Engineer: The target is an integron-associated effector binding protein domain-containing protein from Bacteroidota, possibly one domain of a longer chain.
Target sequence: MGKMISEDMPNSIPNRIDNTIYSIYTDYEKDHTKPYTTVLGCKVESLDYIPEGMVGYSFDGGDYVKFTTKGDLSKDLVINEWLKIWEMDMGRLFTADFEVYGEKAQNPSDAEVEIFIAVK
The binder is an antibody Fv, with heavy chain HC and light chain LC.
Starting binder: VH: EVKLEESGGGLVQPGGSMKLSCATSGFSFNDSIVDWVRQSPEKGLEWVAEIISINIHYATYYAESVKGRFTISRDDSKRRVYLQMNTLRAEDTGIYYCTGKRVGRPGSTYWGQGTLVTVSA VL: DVVMTQTPLSLPVSLGNQASISCRSSQSVDPSDGLNYLHWYLQKPGQSPKLLIYKTSNRASGVPDRFSGSGSGTDFTLKISRVEAEDLGVYFCSQSTLHSITFGSGTKLEIK

In silico complex, binder last:
């Protein structure tokens, strides 16, 4: 279970656990063909303080399939991995799915990004 | 009901510019693929450009014949996809269609009615 | 560049008879990579193209079961088991990848 504060820049979140950026897709109406919420933010220990202009989220744990992709972010790295994921039959829940941009993603021309897909 | 409607075509001189618009209704840009395809008697159907939108990510692709001259873009708030065409040539003449489909659901591909672009001196 | 070659370019047929259209790709269509597929479209007179068959053999929504697609590698076939007047028009095959689409030159289906 993780907690997130939505914002555009991680350095403005004073209680962040580290500098890892998460892109989170959640609040699915049904599946990807219907509306869902996109959240960009950092992981935090507590939601007791939420900076002005930001929102906090809390996510339950569960089972996930992890995908790792490595390469140049400017050359469609992440979108190509999603296209492969869309062709797989993995029993997705459509609860919350994550892209993780940690220390291995700091060099945009040679980045490693993890994608977590909620499954049954 | 999904509708795609192109506009902005017309007569233009070689070297000129034109911006086409594809208005979408009933079609979410979440996890979508939108293409411009043109049709002429000489070349038949010819793919021009594509914008793929998955989550927060976008990728654009172009036919070699239009790279550097054409730009595909989208405006989510207006539910429109655009094709900016610069340095137009006689060979760019044709009916321009926008097409749309959902990522992972290619069986429901939608086409607009087309807009005519004529490049002539 | 990928080239899609259709044969025949013109196909006269009697109503009720079977029609068969061939499409050959200059590069293999390998769906195992998940991003490279063969599709079929019909353009009726005065209309925009409409999807008939996607990923070689899957009928698009609303397409009658008299249409079937088959093939692999570089050789693909569209069959119409009993041609009806509403089936007349130009049939196109296409190969799609992540970042490009190539169409065949078309096959005009017409009443003999």
What does the site look like?

Analyst: Its centre is a helix carrying Val78, Ile79, Asn80, Trp82, Leu83, Trp86 and Glu87. Beside it lie strand residues such as Tyr25, Thr38 and Glu99, and loop residues including Tyr28, His32, Thr33 and Tyr36. So there is a greasy, aromatic surface with polar groups around it. HC CDR-H2 covers much of this: Ile54 packs against Ile79, Trp82, Leu83 and Trp86, while Asn55 hydrogen-bonds to Tyr36. LC Lys55 forms a salt bridge with Glu87. Residues are counted straight along each chain. All structures and binding outcomes here are computed; none has been measured.

Engineer: The first step combines three edits: HC Y58I, LC G34L and LC L98D. HC Tyr58 only grazes the target's Ile79, and LC Gly34 in CDR-L1 only grazes Glu87. LC Leu98 in CDR-L3 packs against Asn80 and Leu83. Would this variant be expected to beat the starting design?

Analyst: Most likely, yes; it is predicted to bind better and becomes the parent sequence. LC Leu34 now packs on Asn80 and Leu83, while LC Asp98 has no steady contact and HC Ile58 still only grazes Ile79. The new leucine may replace the greasy contact given up at 98, but the three edits aren't separated.

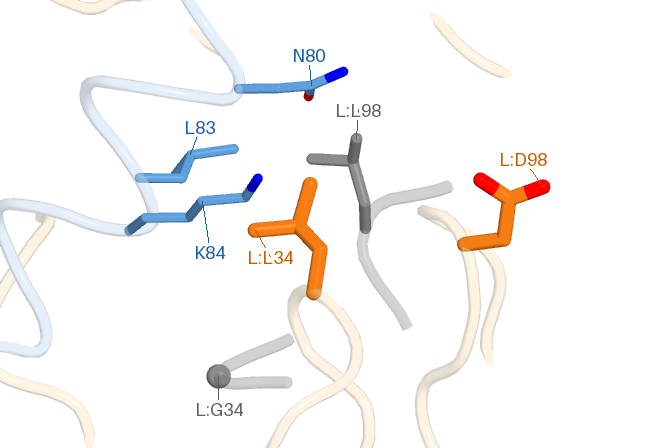
LC G34L and L98D near the target's Asn80, Leu83 and Lys84, with old side chains gray, new ones orange and target residues blue. These views use one predicted model apiece and draw its polar contacts as dashes; the text goes by what most predictions agree on, which may be fewer bonds.

Engineer: Next come HC I54T and LC Y37N. HC Ile54 sits among Ile79, Trp82, Leu83 and Trp86; LC Tyr37 in CDR-L1 packs on and hydrogen-bonds to Glu87. True or false: the variant is predicted to bind less tightly than the parent sequence?

Analyst: True, and by a large margin, so the parent stays. The model finds no trustworthy placement for either new residue. Threonine is smaller and more polar than isoleucine, which plausibly suits the greasy helix face poorly, though the loss of LC Tyr37 could matter as much.

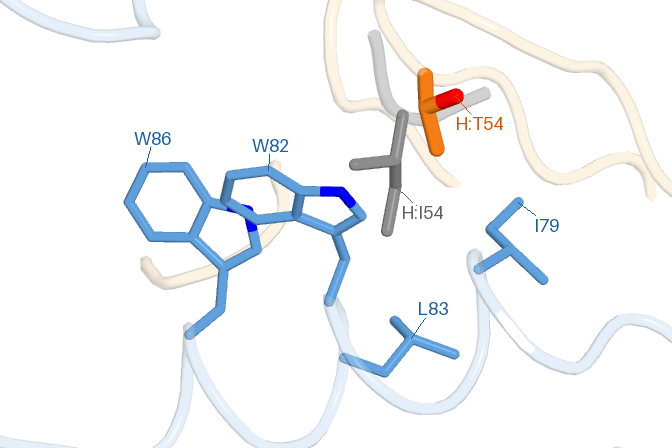
HC I54T, laid onto the earlier design's pose, near the target's Ile79, Trp82, Leu83 and Trp86.

Engineer: Now HC I52M with LC L34I. HC Ile52, in CDR-H2, packs on Ile79; LC Leu34 packs on Asn80 and Leu83. How is binding predicted to shift, if at all?

Analyst: It shifts downward, and neither edit is kept. HC Met52 touches both Ile79 and Leu83, and LC Ile34 trades Asn80 for Glu87. Contacts elsewhere thin out, including HC Asp31 against His32. Both swaps stay hydrophobic, so side-chain shape may be what counts, but the contacts don't settle it.

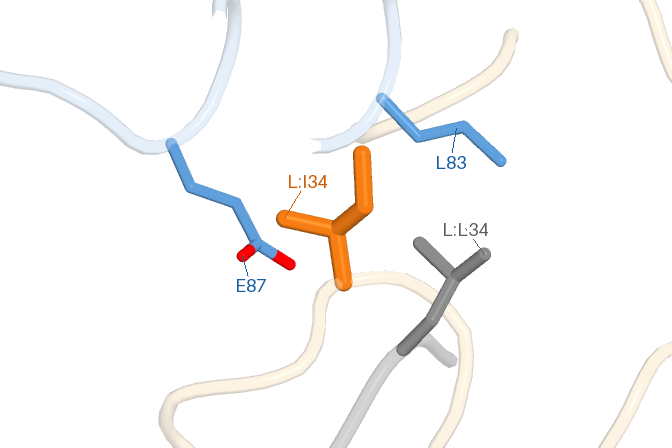
LC L34I near the target's Leu83 and Glu87, with the old binder laid onto the new pose.

Engineer: The fourth step is HC D31E plus V103P. HC Asp31, in CDR-H1, packs on His32 and Tyr36 and hydrogen-bonds to Tyr36. HC Val103, in CDR-H3, packs on Trp86, and its backbone hydrogen-bonds to His32. Would the pair be expected to beat the parent?

Analyst: Probably not; it is predicted to fall short, and the parent is unchanged. HC Glu31 keeps its contacts and adds a hydrogen bond to Trp86. HC Pro103 still packs on Trp86, but the backbone hydrogen bond to His32 is gone. That loss is a plausible cause, since proline restricts the backbone.

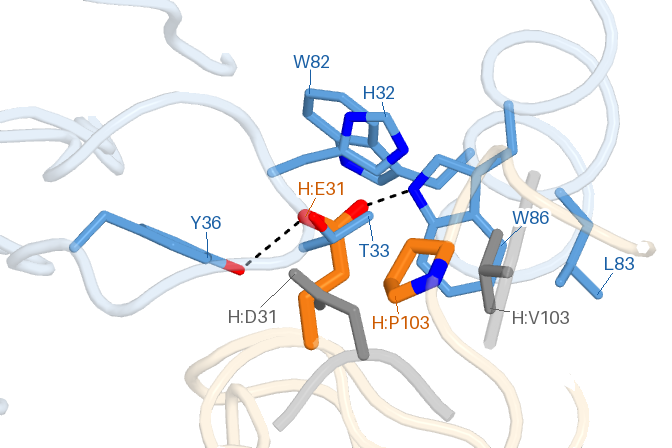
HC D31E and V103P near the target's His32, Thr33, Tyr36, Trp82, Leu83 and Trp86.

Engineer: HC I54K, HC I56E and LC Y37V come together. HC Ile54 and LC Tyr37 have the contacts already described, and HC Ile56 packs on Thr38. True or false: this variant is predicted to bind less tightly?

Analyst: True; the predicted drop is large, and the parent sequence stands. None of the three new side chains gets a reliable pose. Two charged residues replace greasy ones in CDR-H2, which probably costs favorable packing, but the effect can't be divided among the edits.

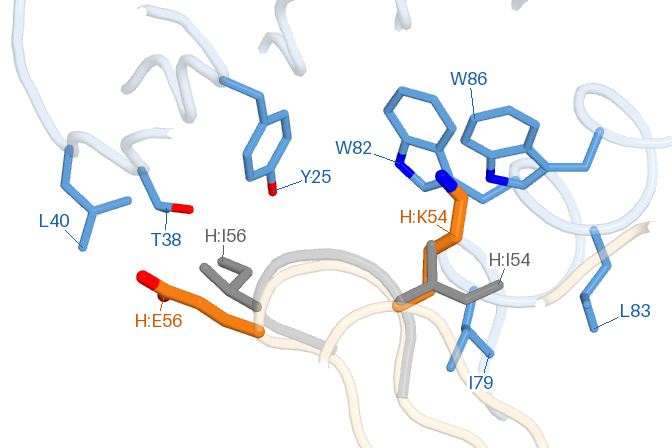
HC I54K and I56E, laid onto the earlier design's pose, near the target's Tyr25, Thr38, Leu40, Ile79, Trp82, Leu83 and Trp86.

Engineer: Next are HC I54V and N55R, side by side in CDR-H2. HC Ile54 still packs on Ile79, Trp82, Leu83 and Trp86; HC Asn55 packs on Tyr25 and hydrogen-bonds to Tyr36. Which way does predicted binding move?

Analyst: Upward, so both edits enter the parent sequence. HC Val54 keeps Ile79, Trp82 and Trp86. HC Arg55 reaches Tyr25, Tyr36, Trp82 and Trp86, with hydrogen bonds to Tyr28 and Tyr36. A long, polar side chain seems to suit this aromatic patch, even with the target's Arg92 close by as a like charge. The two edits aren't tested apart.

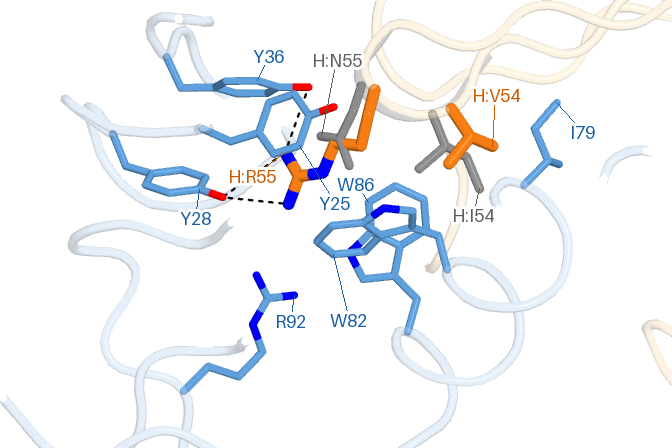
HC N55R and I54V near the target's Tyr25, Tyr28, Tyr36, Ile79, Trp82, Trp86 and Arg92.

Engineer: What about HC R55K with LC L34V? HC Arg55 has the aromatic contacts just listed, and LC Leu34 packs on Asn80 and Leu83. Would this be expected to beat the new parent?

Analyst: Probably not; it is predicted to do far worse, and HC Arg55 and LC Leu34 remain. Surprisingly, HC Lys55 shows the same contacts as arginine. LC Val34 holds Leu83 and swaps Asn80 for Lys84. HC Asp31 loses His32 and HC Arg102 loses Thr33, but these contacts don't readily explain so large a drop.

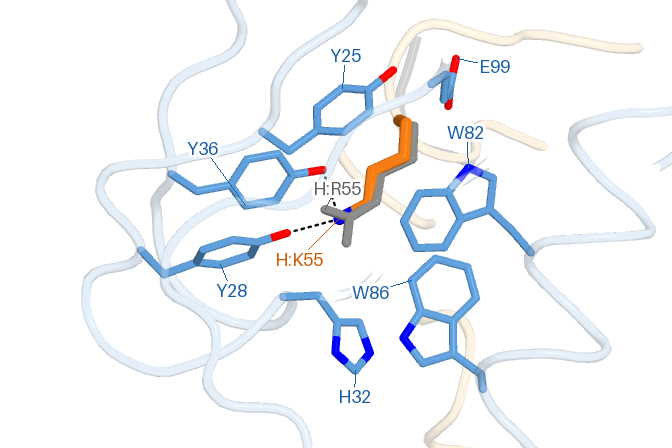
HC R55K near the target's Tyr25, Tyr28, His32, Tyr36, Trp82, Trp86 and Glu99.

Engineer: Step eight pairs HC I52F with HC R55I. HC Ile52 now packs on Leu83, and HC Arg55 holds the tyrosines and tryptophans. True or false: the variant is predicted to bind less tightly than the parent?

Analyst: True, far less tightly, so the parent holds. Neither new side chain has a dependable pose. Isoleucine can't supply arginine's side-chain hydrogen bonds, and phenylalanine is bulkier than isoleucine; either change might contribute.

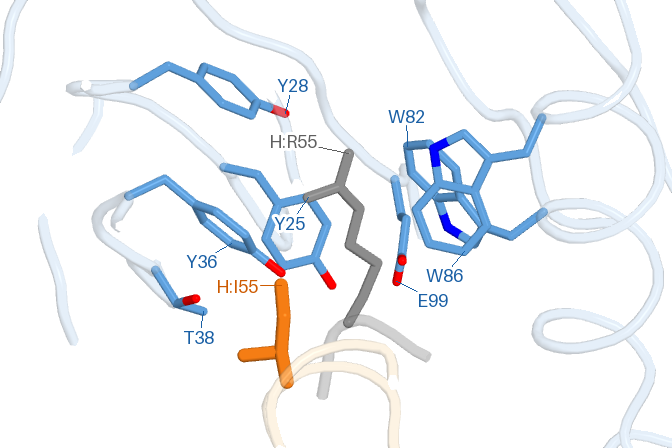
HC R55I, laid onto the earlier design's pose, near the target's Tyr25, Tyr28, Tyr36, Thr38, Trp82, Trp86 and Glu99.

Engineer: HC I52M returns, this time with HC V54Y. HC Ile52 packs on Leu83, and HC Val54 on Ile79, Trp82 and Trp86. How does predicted binding change?

Analyst: It falls sharply, and neither edit is adopted. The model can't place Met52 or Tyr54 with confidence. Tyrosine is much larger than valine, so crowding at 54 is a reasonable suspicion, not a demonstrated cause.

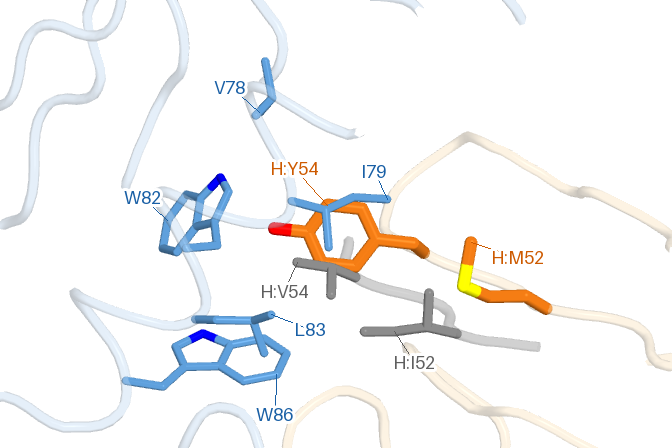
HC V54Y and I52M near the target's Val78, Ile79, Trp82, Leu83 and Trp86.

Engineer: Consider HC R55P and R102N. HC Arg55 has its usual contacts. HC Arg102, in CDR-H3, packs on Thr33 and hydrogen-bonds to the backbone of His32. Is the pair expected to improve on the parent?

Analyst: Probably not; the prediction is much weaker binding, and both arginines stay. HC Pro55 touches only Tyr25 and Tyr36, losing the tryptophans and the hydrogen bonds. HC Asn102 still packs on Thr33 but drops its hydrogen bond. Proline's short, nonpolar side chain likely can't replace arginine's reach.

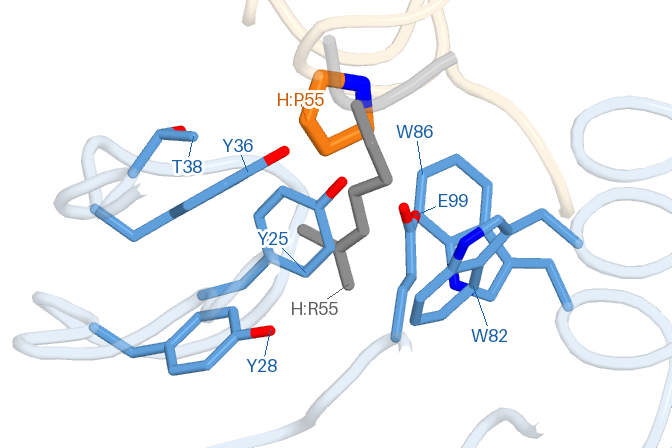
HC R55P near the target's Tyr25, Tyr28, Tyr36, Thr38, Trp82, Trp86 and Glu99.

Engineer: Then HC D31L with R102Q. HC Asp31 packs on His32, Tyr36 and Trp86 and hydrogen-bonds to Tyr36; HC Arg102 is as before. True or false: this binds less tightly, by prediction?

Analyst: True, with a large predicted loss, so the parent is kept. Neither replacement has a pose worth trusting. Leucine lacks the acid that hydrogen-bonds to Tyr36, a likely handicap, though R102Q may share the blame.

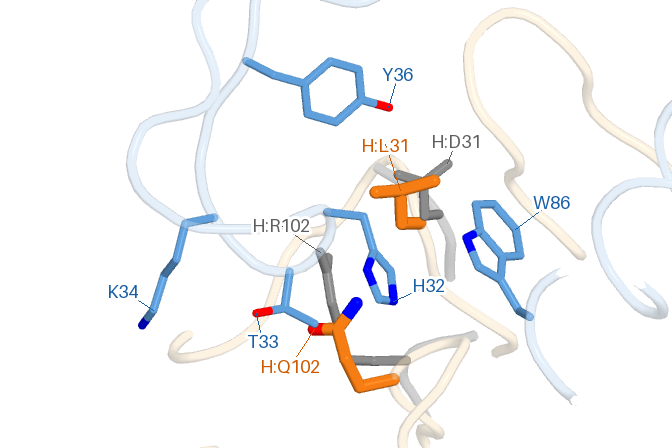
HC D31L and R102Q near the target's His32, Thr33, Lys34, Tyr36 and Trp86.

Engineer: Step twelve is HC V54I, which restores the original residue, plus HC R55G. Val54 packs on Ile79, Trp82 and Trp86, and Arg55 spans the aromatic patch. Where is binding predicted to go?

Analyst: Down, though less severely than in the previous step; the parent is unchanged. HC Ile54 packs on Ile79, Trp82 and Leu83, while HC Gly55 only brushes Tyr25 and Tyr36. Glycine has no side chain to fill arginine's place, which probably hurts.

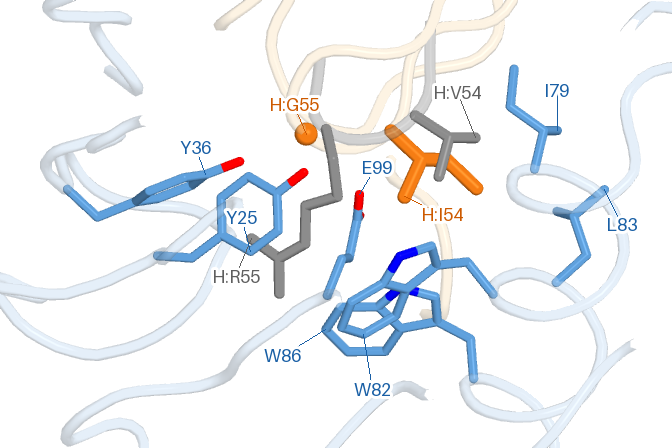
HC R55G and V54I near the target's Tyr25, Tyr36, Ile79, Trp82, Leu83, Trp86 and Glu99.

Engineer: HC D31E comes back, now beside HC R105S in CDR-H3. HC Asp31 has the contacts given above, and HC Arg105 packs on Thr33. Would this variant be expected to beat the parent sequence?

Analyst: Most likely, yes; it is predicted to bind better, and both edits are carried forward. HC Glu31 keeps His32 and the Tyr36 hydrogen bond, so the acid is preserved. HC Ser105 merely grazes Thr33, and HC Arg55 loses its hydrogen bond to Tyr36. The contacts don't clearly account for the gain.

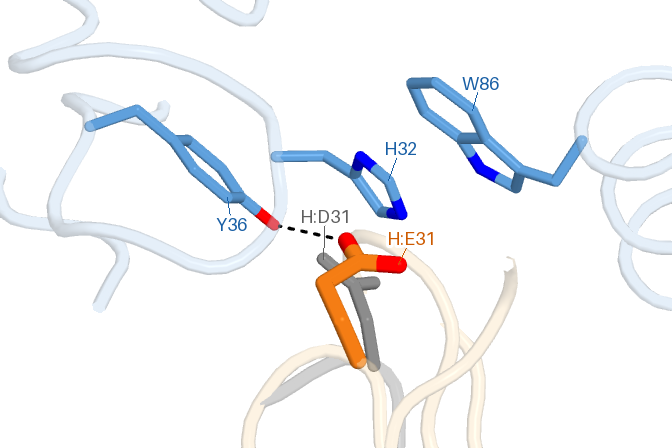
HC D31E near the target's His32, Tyr36 and Trp86.

Engineer: Now three edits: HC N30E, HC R102N and LC D98L. HC Asn30 barely meets Met1, HC Arg102 packs on Thr33, and LC Asp98 has no steady contact. True or false: the variant is predicted to bind less tightly?

Analyst: False; binding is predicted to be roughly equal, so the parent is retained. HC Glu30 makes no steady contact, and HC Asn102 still packs on Thr33. LC Leu98 regains Asn80 and Leu83, just as LC Leu34 loses them. One greasy contact may simply replace another.

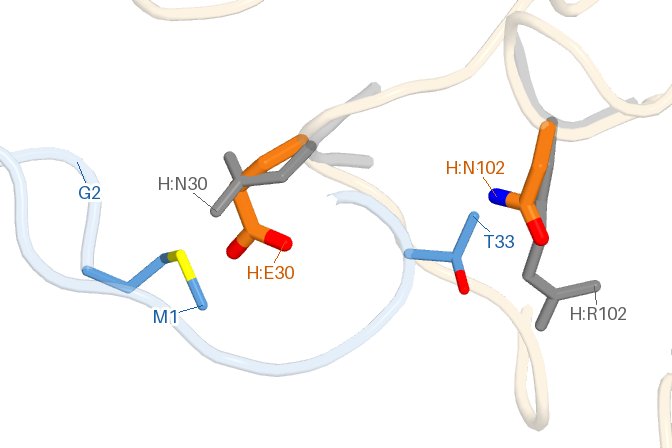
HC R102N and N30E near the target's Met1, Gly2 and Thr33.

Engineer: HC E31D, a reversal, joins HC R55L. HC Glu31 packs on His32 and Tyr36 and hydrogen-bonds to Tyr36. HC Arg55 packs on Tyr25, Tyr36 and Trp82 and hydrogen-bonds to Tyr28. What shift is predicted?

Analyst: A large one downward; the parent sequence survives. HC Asp31 keeps the Tyr36 hydrogen bond but no longer packs on His32. HC Leu55 still packs on the aromatics, yet has no hydrogen bond to Tyr28. Greasy contact alone may not be enough at 55.

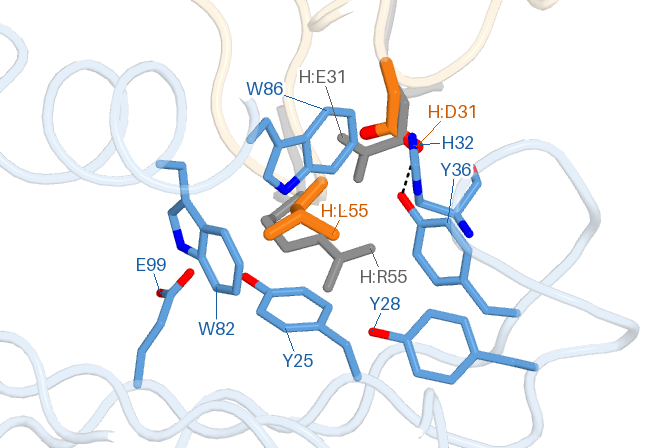
HC R55L and E31D near the target's Tyr25, Tyr28, His32, Tyr36, Trp82, Trp86 and Glu99.

Engineer: The next set is HC V54F, HC H57V and LC K55H. HC Val54 packs on Ile79, Trp82 and Leu83. HC His57 packs on Val78, Ile79 and Glu99 and hydrogen-bonds to Glu99. LC Lys55 has its salt bridge with Glu87. Would the trio be expected to beat the parent?

Analyst: Probably not; it is predicted to fall far short, and none of it is kept. No new side chain is placed reliably. Valine can't make histidine's side-chain hydrogen bond, and phenylalanine is bulkier than valine, but the trio doesn't reveal which edit does the damage.

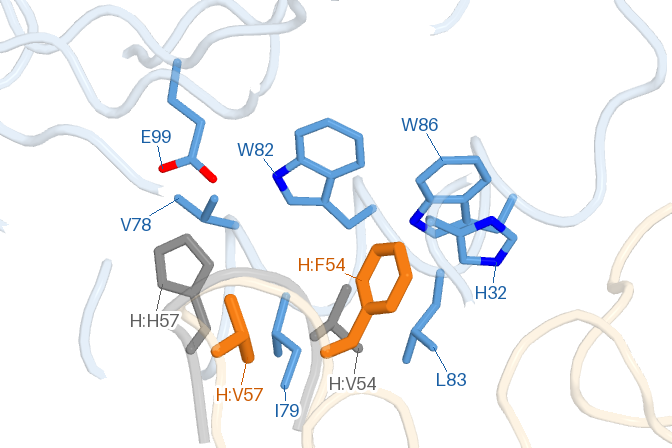
HC V54F and H57V, laid onto the earlier design's pose, near the target's His32, Val78, Ile79, Trp82, Leu83, Trp86 and Glu99.

Engineer: Which sequence is best overall?

Analyst: The parent from the step with HC D31E and R105S. It also carries HC Y58I, I54V and N55R, and LC G34L and L98D. It is predicted to bind far better than the start, with moderate confidence in its interface.
Final binder: VH: EVKLEESGGGLVQPGGSMKLSCATSGFSFNESIVDWVRQSPEKGLEWVAEIISVRIHIATYYAESVKGRFTISRDDSKRRVYLQMNTLRAEDTGIYYCTGKRVGSPGSTYWGQGTLVTVSA VL: DVVMTQTPLSLPVSLGNQASISCRSSQSVDPSDLLNYLHWYLQKPGQSPKLLIYKTSNRASGVPDRFSGSGSGTDFTLKISRVEAEDLGVYFCSQSTDHSITFGSGTKLEIK

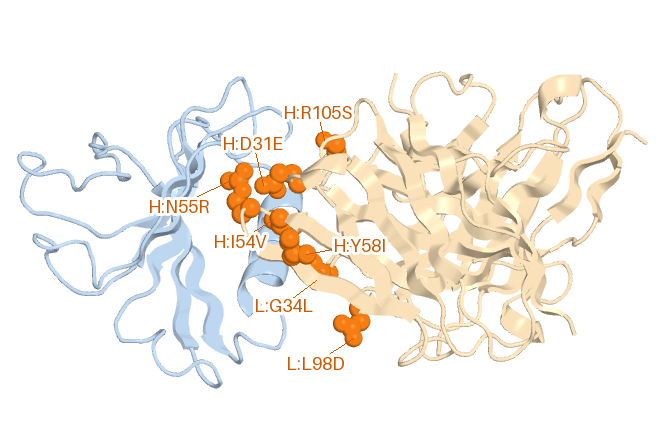
The whole final complex, with the target pale blue, the binder pale orange and the side chains that differ from the start as orange spheres.

Engineer: What does this target want from a binder?

Analyst: The predictions favor a compact aliphatic residue at HC 54, against Ile79, Trp82 and Leu83. Threonine, lysine, tyrosine and phenylalanine there all appear in much weaker variants. At HC 55 they favor arginine among the target's aromatics; lysine, isoleucine, proline, leucine and glycine all appear in losing sets. Those edits always had partners, so the patterns are suggestive, not proof.

At HC 31, keep an acid that can hydrogen-bond to Tyr36: aspartate and glutamate both appear in good designs, while leucine appears in a poor one. Isoleucine remains the safer choice at HC 52, and valine at HC 103, where the backbone meets His32. HC 102 looks more forgiving, since asparagine appears in a set that ties.

On the light chain, leucine at 34 offers greasy contact with Asn80 and Leu83, and Tyr37 and Lys55 both engage Glu87. HC His57 complements Glu99. Replacements at these last three positions appear only in losing sets, so keeping them is prudent, though their separate contributions are unresolved. Above all, avoid putting polar, charged or bulky aromatic side chains at HC 54, or giving up arginine at HC 55.